# Tuning a minibinder against a Rhodovulum DUF3168 protein

The target is a DUF3168 domain-containing protein from Rhodovulum.

Target sequence: MRARLRADPGVAALAGERVNWDAHPQGAPRPALVLHLIAGAPGRTLTGPDGLWTGRIQIDAWARERAGAGALARATIACLNGLSESVIRGLWLASQRRDRAADPDDRTWLYRVSMDFSATWRER

Starting binder: SFFSYKDLIFFAIQSDEFGFDASELRRLVKKKPLSRSEKKKFMKEMKFVDSKEEFRSLLNRFFDVDDN

Modelled complex:
């Protein structure tokens, strides 16, 4: 999943290789993607015995400018929405939200578009 | 084993990314069961893996897969 986002031309043009699980590396620039697996997404049950698993992936598009976060989020959606390949049986955008945070390294704003994808996996 | 559904899904995602068979986890756990703390460390380290070589090295450290 991370490798697919890094290889996507739209994502790579904006974020380069800056696609990471759980945390953005300290000192690395933006724009960037941070991925979170939120297993057991609210109101859903994992289907284990038949080899199917369900959950949610939260993907945060971070940028120094509000428009940059939006552009990276749109590229991420274009790459992933409706994906069905390999162990991923289905991946689709469920919701998105916007906010901002102060950069701990300086006094500037960081803008985020947070995307929640609903996902189904097959256990091999 | 004491792996949660979230852990198993994440292992499947990372295994697919690095070309490793996710069913291998069941075989490795049978051969060398991990303690609860070892499992947590293994899952945490898996998030920082950046290559197939790093993924295999991680498995070797926790499951002794170099025994041929």
């Amino acid at each position: 999943m991370r490798a697919r986002l890094r290889a996507d031309p739209g994502v790579a043009a904006l974020a380069g290789e800056r696609v990471n699980w759980d945390a953005h590396p300290q000192g690395a620039p933006r724009p960037a993607l941070v991925l979170h697996l939120i297993a057991g997404a609210p109101g859903r049950t994992l289907t284990g015995p038949d080899g199917l698993w369900t959950g949610r992936i939260q993907i945060d598009a971070w940028a120094r400018e509000r428009a940059g976060a939006g552009a990276l989020a749109r590229a991420t959606i274009a790459c992933l929405n409706g994906l069905s390949e390999s162990v991923i049986r289905g991946l689709w955008l469920a919701s998105q939200r916007r906010d901002r945070a102060a950069d701990p390294d300086d006094r500037t704003w960081l803008y985020r578009v947070s995307m929640d994808f609903s996902a189904t996996w097959r256990e091999r | 084993s004491f792996f949660s559904y979230k852990d198993l899904i994440f292992f499947a995602i990372q295994s697919d990314e690095f070309g490793f068979d996710a069913s291998e986890l069941r075989r490795l756990v049978k051969k060398k069961p991990l303690s609860r703390s070892e499992k947590k460390k293994f899952m945490k380290e898996m998030k920082f893996v950046d290559s197939k070589e790093e993924f295999r090295s991680l498995l070797n450290r926790f499951f002794d897969v170099d025994d041929n």

Every structure and binding outcome described here is a computed prediction, with no affinity measurement behind it.

## Trial 1: K6V and E17M

Together, K6V and E17M are predicted to diminish binding, so the starting binder remains the working design. Its Lys6 lies against target Leu37 and hydrogen-bonds to that residue's backbone. Its Glu17 hydrogen-bonds to the backbone of target Met1, Arg2 and Ala3 and forms a salt bridge with Arg2. Neither hydrophobic replacement suits those polar roles, but the variant has no reliable pose, and either change could be responsible.

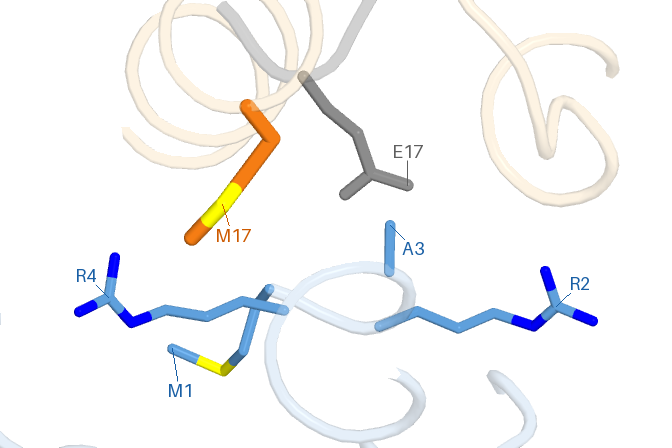
E17M beside target Met1, Arg2, Ala3 and Arg4, with the old side chain gray, the new one orange and target residues blue. Throughout, dashed lines are the polar contacts of just the one model drawn; only those that persist from model to model count as bonds in the text.

## Trial 2: F10N and S23L

F10N with S23L is predicted to diminish binding sharply. Binder Phe10, on the first helix, rests against target Trp21 and Leu37, while Ser23, on the binder's second helix, has no lasting partner. The variant cannot be placed with confidence. Putting a small polar amide against a hydrophobic patch is the likelier problem, although it is not tested alone.

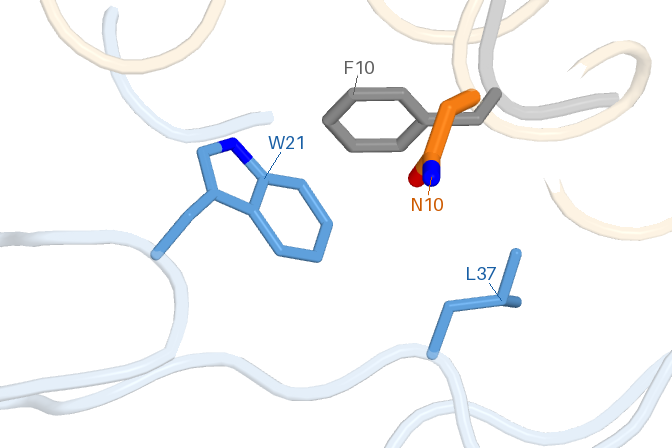
F10N with target Trp21 and Leu37.

## Trial 3: F18D and R26K

The pair F18D and R26K is predicted to diminish binding. Binder Phe18 only grazes target Arg2, and binder Arg26 just reaches target Glu123 and Arg124. Such marginal contacts do not explain the decline or why the pose becomes uncertain.

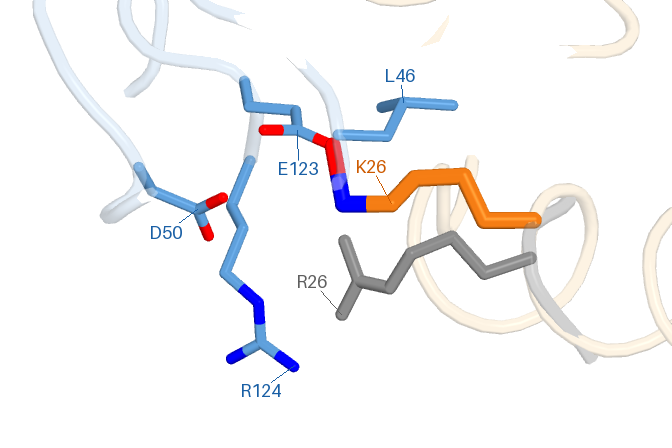
R26K with target Leu46, Asp50, Glu123 and Arg124.

## Trial 4: Y5H

Y5H leaves predicted binding about the same and is not kept. Binder Tyr5 leans on target Trp53, and histidine preserves that contact while also reaching target Pro42. A smaller, more polar ring appears adequate here, though the extra contact brings no clear benefit.

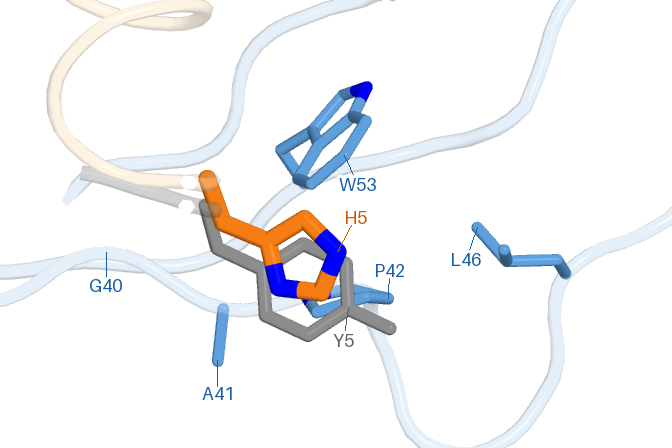
Y5H among target Gly40, Ala41, Pro42, Leu46 and Trp53.

## Trial 5: K47N and V49Y

Combining K47N and V49Y is predicted to diminish binding greatly. Lys47, on the binder's third helix, forms a salt bridge with target Asp22, and the backbone of binder Val49 hydrogen-bonds to target Arg2. Asparagine removes the positive charge, while a bulky tyrosine might disturb the loop that presents that backbone. No dependable pose emerges, and the two explanations cannot be separated.

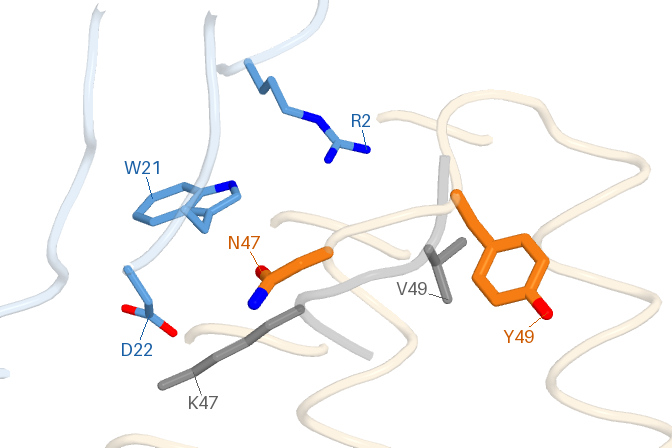
K47N and V49Y with target Arg2, Trp21 and Asp22.

## Trial 6: I9S

With I9S, predicted binding holds roughly steady, and the working design stays as it is. Binder Ile9 touches target Leu37, Trp53 and Trp121, whereas serine reaches only the tryptophans. Elsewhere, binder Glu17 trades its salt bridge to target Arg2 for a hydrogen bond to the Arg4 backbone, and binder Lys47 meets target Trp21. These adjustments may offset the lost hydrophobic surface.

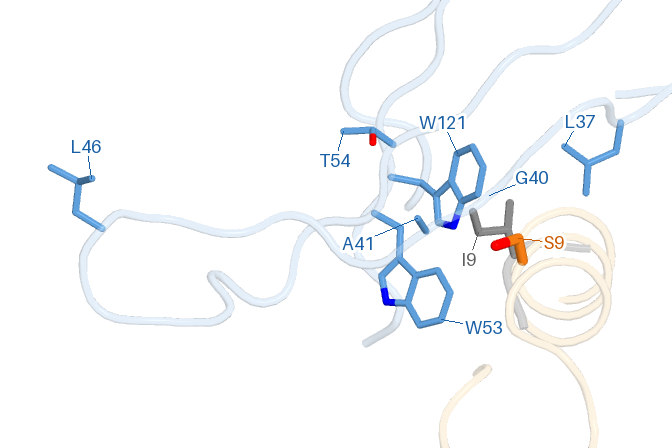
I9S with nearby target residues, including Leu37, Trp53 and Trp121.

## Trial 7: F10P and V49I

F10P plus V49I is predicted to diminish binding severely, and no convincing pose results. Proline removes the binder ring that covers target Trp21 and Leu37 and, lacking a backbone NH, may also distort the first helix. Isoleucine at binder position 49 could in principle keep the backbone bond to target Arg2, so suspicion falls mainly on the proline.

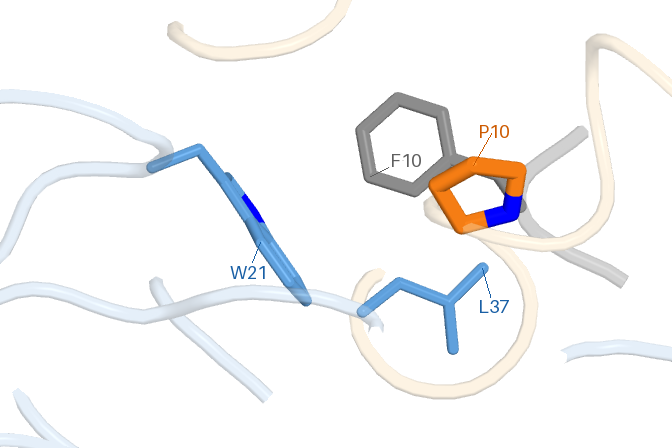
F10P with target Trp21 and Leu37.

## Trial 8: Y5D and K6F

Y5D and K6F make little difference to predicted binding, and neither is carried forward. Binder Asp5 gives up target Trp53 and merely brushes Arg44. Binder Phe6 loses lysine's hydrogen bond but lies across target Leu37 and Ala39. Nonpolar contact along that strand may compensate, or the lost contacts may simply matter little.

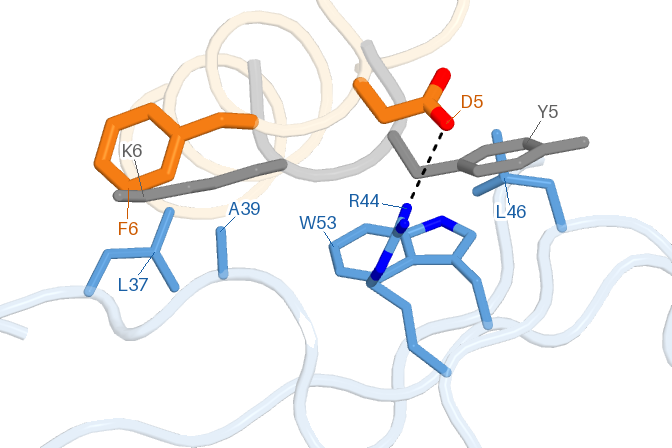
K6F and Y5D with target Leu37, Ala39, Arg44, Leu46 and Trp53.

## Trial 9: I9M and D16Y

Predicted binding is essentially unchanged by I9M and D16Y, so both are set aside. Binder Met9 keeps target Leu37 and Trp53 but loses Trp121. Binder Asp16 hydrogen-bonds to target Ser86 and touches Val87; tyrosine there spreads over target Trp53, Val87 and Trp121 through Glu123. The pose shifts, however, and binder Gln14 and Glu17 lose polar links to target Trp21 and Arg2, respectively. Gains and losses seem to cancel.

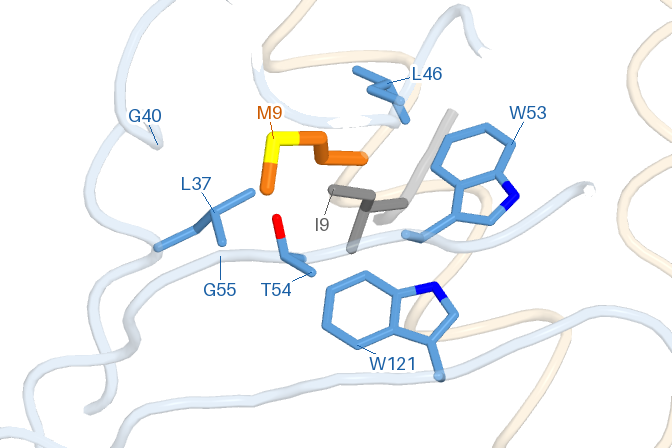
I9M with target residues including Leu37, Trp53, Gly55 and Trp121.

## Trial 10: F10L, A12E and E17Q

The combination of F10L, A12E and E17Q is predicted to diminish binding strongly. On the binder, Leu10 offers less surface to target Trp21 and Leu37, Glu12 puts a charge where alanine skims target Val87, and Gln17 cannot form a salt bridge with target Arg2. Any of these could contribute, and the pose is too uncertain to reveal new contacts.

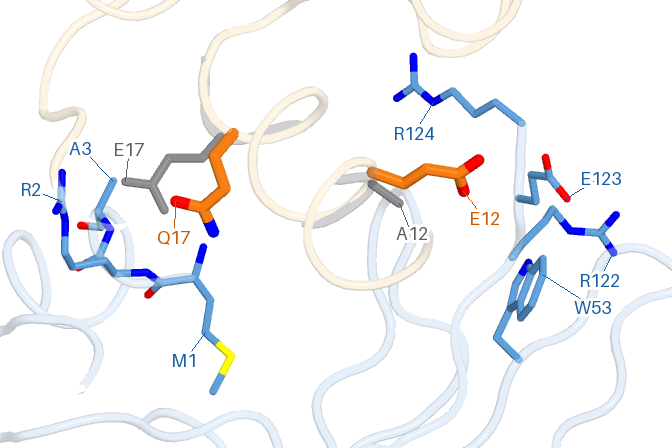
E17Q and A12E, laid onto the earlier design's pose, with target residues including Met1, Arg2, Trp53 and Glu123.

## Trial 11: A12V and I13K

A12V and I13K are predicted to diminish binding by a wide margin. Binder Ile13 sits against target Trp21 and Trp121, so lysine probably brings a charge into a hydrophobic part of the interface. Valine at binder position 12, near target Val87, is also less suited to a helix than alanine. Without a trustworthy pose, both remain inferences.

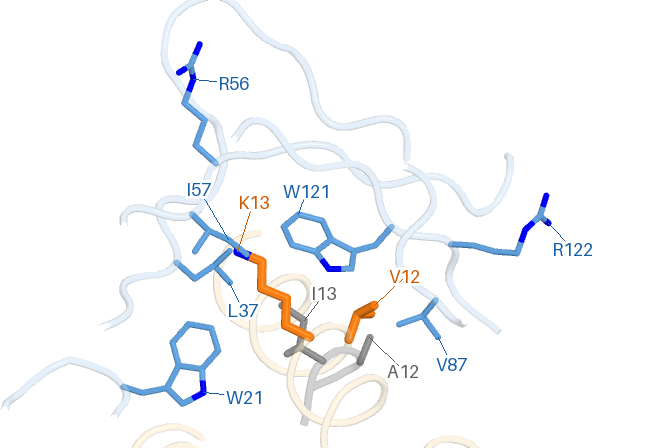
I13K and A12V, laid onto the earlier design's pose, with target residues including Trp21, Ile57, Val87 and Trp121.

## Trial 12: Y5F and K6W

After Y5F and K6W, predicted binding is much as before, and the changes are dropped. Binder residue 5 moves from target Trp53 to Thr45 and Leu46, while binder residue 6 exchanges target Leu37 for Ala39. As in trial 8, this end of the helix seems able to settle in several comparable ways.

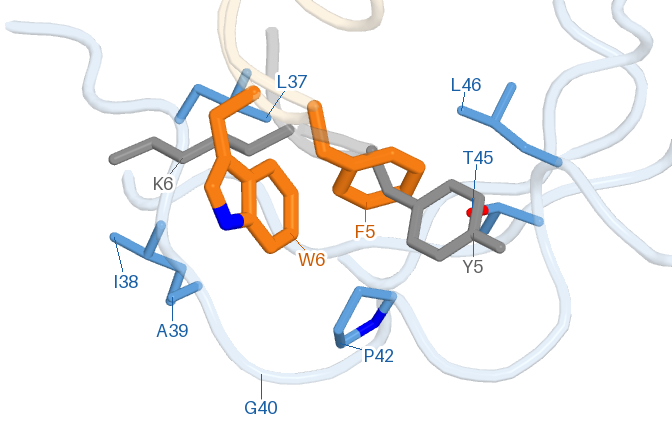
K6W and Y5F with target residues including Leu37, Ala39, Thr45 and Leu46.

## Trial 13: E17V and R26N

Pairing E17V with R26N is predicted to diminish binding, and the binder's placement becomes unclear. A valine side chain cannot reproduce the hydrogen bonds from binder Glu17 to the backbone of target Met1, Arg2 and Ala3. That seems a greater loss than the faint contact of binder Arg26 with target Glu123 and Arg124, though neither change is isolated.

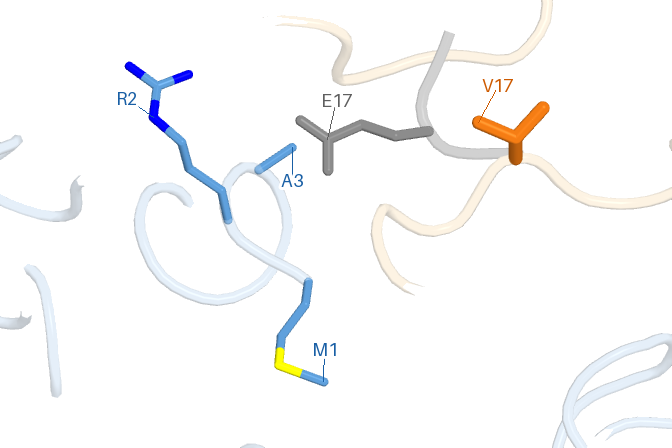
E17V with target Met1, Arg2 and Ala3.

## Trial 14: E17Y

E17Y is predicted to boost binding and enters the working design. The binder loses glutamate's hydrogen bonds and its salt bridge with target Arg2, but the tyrosine ring lies along target Ala3, Arg4 and Ala7. Binder Ile13 gains packing and a backbone-to-backbone hydrogen bond with target Met1, and binder Ala12 meets target Trp121. This fit apparently outweighs the losses, which include the bond from binder Asp16 to target Ser86. A broad ring may offer something that methionine and valine do not, though both were tried only alongside other changes.

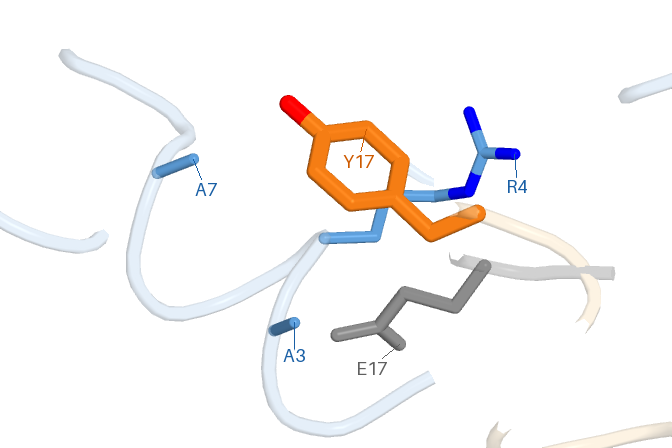
E17Y, with the old binder laid onto the new pose, beside target Ala3, Arg4 and Ala7.

## Trial 15: Y5W and Q14W

Adding Y5W and Q14W is predicted to diminish binding steeply, so the working design keeps only E17Y. In it, binder Tyr5 contacts target Trp53, and binder Gln14 hydrogen-bonds to target Trp21 and the Arg2 backbone. The variant finds no well-defined pose. Since position 5 has accepted several side chains, crowding at position 14 is plausible, but either tryptophan could be too large.

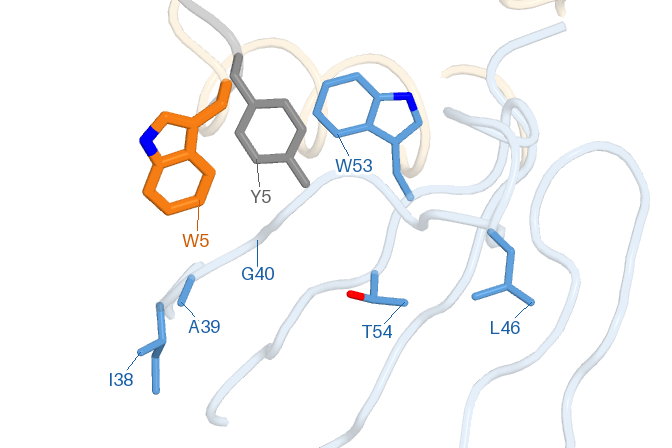
Y5W with target residues including Ile38, Ala39, Gly40 and Trp53.

## Trial 16: I9L, I13L and R26F

As a set, I9L, I13L and R26F are predicted to boost binding, and all are kept. Binder Leu9 retains target Leu37 and Trp121 while swapping Trp53 for Gly55. Binder Leu13 retains target Met1 and Ile57 while swapping Trp21 for Ile88. Leucine branches farther from the backbone than isoleucine, which may suit both the helix and this hydrophobic surface.

Binder Arg26 by now has a salt bridge with target Glu123; phenylalanine forfeits it but rests on target Trp121 and Glu123. Binder Lys30 takes over that salt bridge, and binder Ala22 reaches target Val87. The second helix thus engages more broadly, though no single change can take the credit.

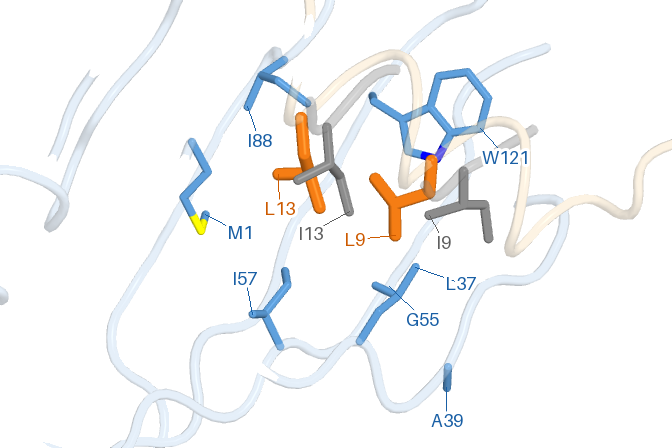
I9L and I13L with target residues including Met1, Leu37, Gly55, Ile57, Ile88 and Trp121.

## Trial 17: Y17E and K30N

Y17E with K30N is predicted to boost binding, and both join the working design. In place of tyrosine's packing along the target helix, binder Glu17 hydrogen-bonds to the backbone of target Met1 through Arg4. A carboxylate suits the start of a helix, where backbone NH groups lack partners. Binder Asn30 loses the salt bridge to target Glu123 and finds no steady contact, while binder Leu9 gains target Ile57.

This reverses the change from trial 14. The preferred residue at position 17 may depend on the surrounding interface, or K30N may supply the gain.

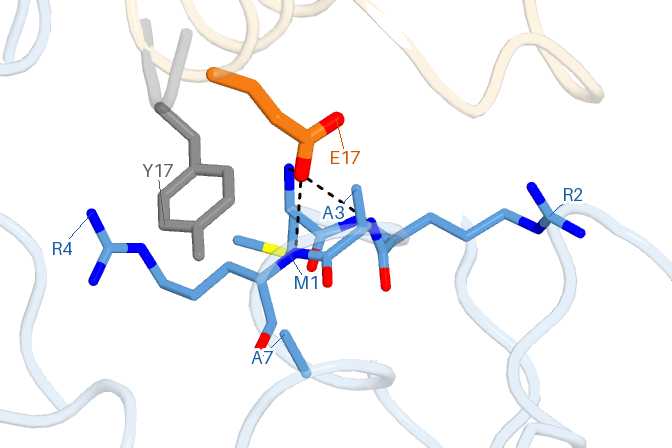
Y17E with target Met1, Arg2, Ala3, Arg4 and Ala7.

## Trial 18: Y5H and L8R

Introducing Y5H and L8R is predicted to boost binding, and the pair is carried forward. Binder His5 keeps target Gly40, Pro42 and Trp53 but releases Ala41. Binder Leu8 touches target Trp53 and Trp121; arginine stays against Trp53 and adds a salt bridge to Glu123, a natural job for a long chain with a charged tip. Y5H alone was neutral in trial 4, which points toward L8R, but that was in a different background.

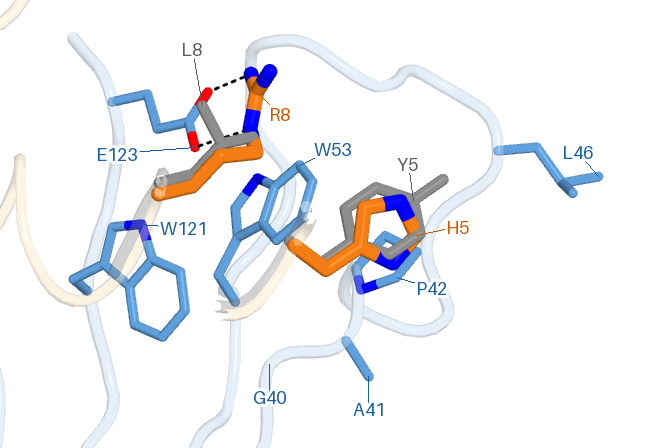
Y5H and L8R with target residues including Gly40, Pro42, Trp53, Trp121 and Glu123.

## Trial 19: K6P and K32M

K6P and K32M are predicted to diminish binding substantially and are discarded. Binder Lys6 runs along target Leu37, Ile38 and Ala39, whereas proline misses Leu37. Binder Leu9 also loses that residue, and binder Leu13 loses target Trp21, despite some new contacts elsewhere. Binder position 32, in a loop, has no stable target contact either way, so proline unsettling the first helix is the likelier cause.

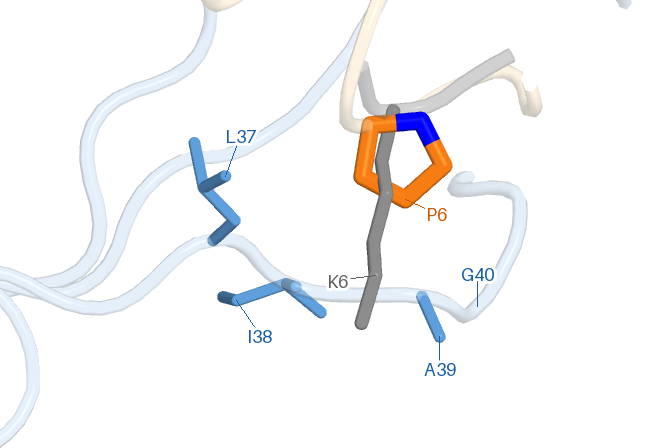
K6P with target Leu37, Ile38, Ala39 and Gly40.

## What this target wants from a binder

The best design comes from trial 18. It carries Y5H, L8R, I9L, I13L, R26F and K30N, which together are predicted to boost binding greatly over the start, with a confidently modelled interface.

Final binder: SFFSHKDRLFFALQSDEFGFDASELFRLVNKKPLSRSEKKKFMKEMKFVDSKEEFRSLLNRFFDVDDN

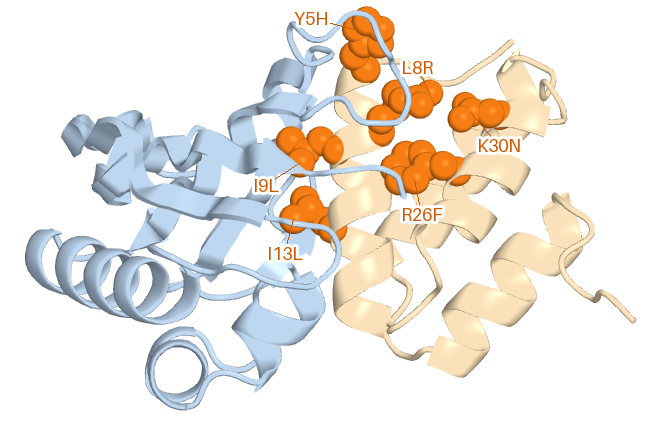
The final complex, with the target pale blue, the binder pale orange and side chains that differ from the start as orange spheres.

The predictions favor a hydrophobic face on the binder's first helix, with Leu9, Phe10, a small Ala12 and Leu13 covering target Trp21, Leu37, Ile57, Ile88 and Trp121. Ala22 and Phe26 on the binder's second helix extend that footprint. Binder positions 5, 6 and 9 allow some variety.

Around this core, the favored side chains are polar. Binder Glu17 bonds to the target's N-terminal backbone, although tyrosine does better in the starting background, and binder Asp16 bonds to the backbone of target Ser86 through Ile88. Opposite charges pair binder Arg8 with target Glu123, binder Lys47 with target Asp22, and binder Asp50 with target Arg2 and Arg6.

The predictions argue against proline in the first helix, asparagine at position 10, charges at 12 or 13, and methionine or valine at 17. They also disfavor the pairs Y5W with Q14W, K47N with V49Y, and F18D with R26K. All these cautions come from combined changes, so the cost of each individual residue remains uncertain.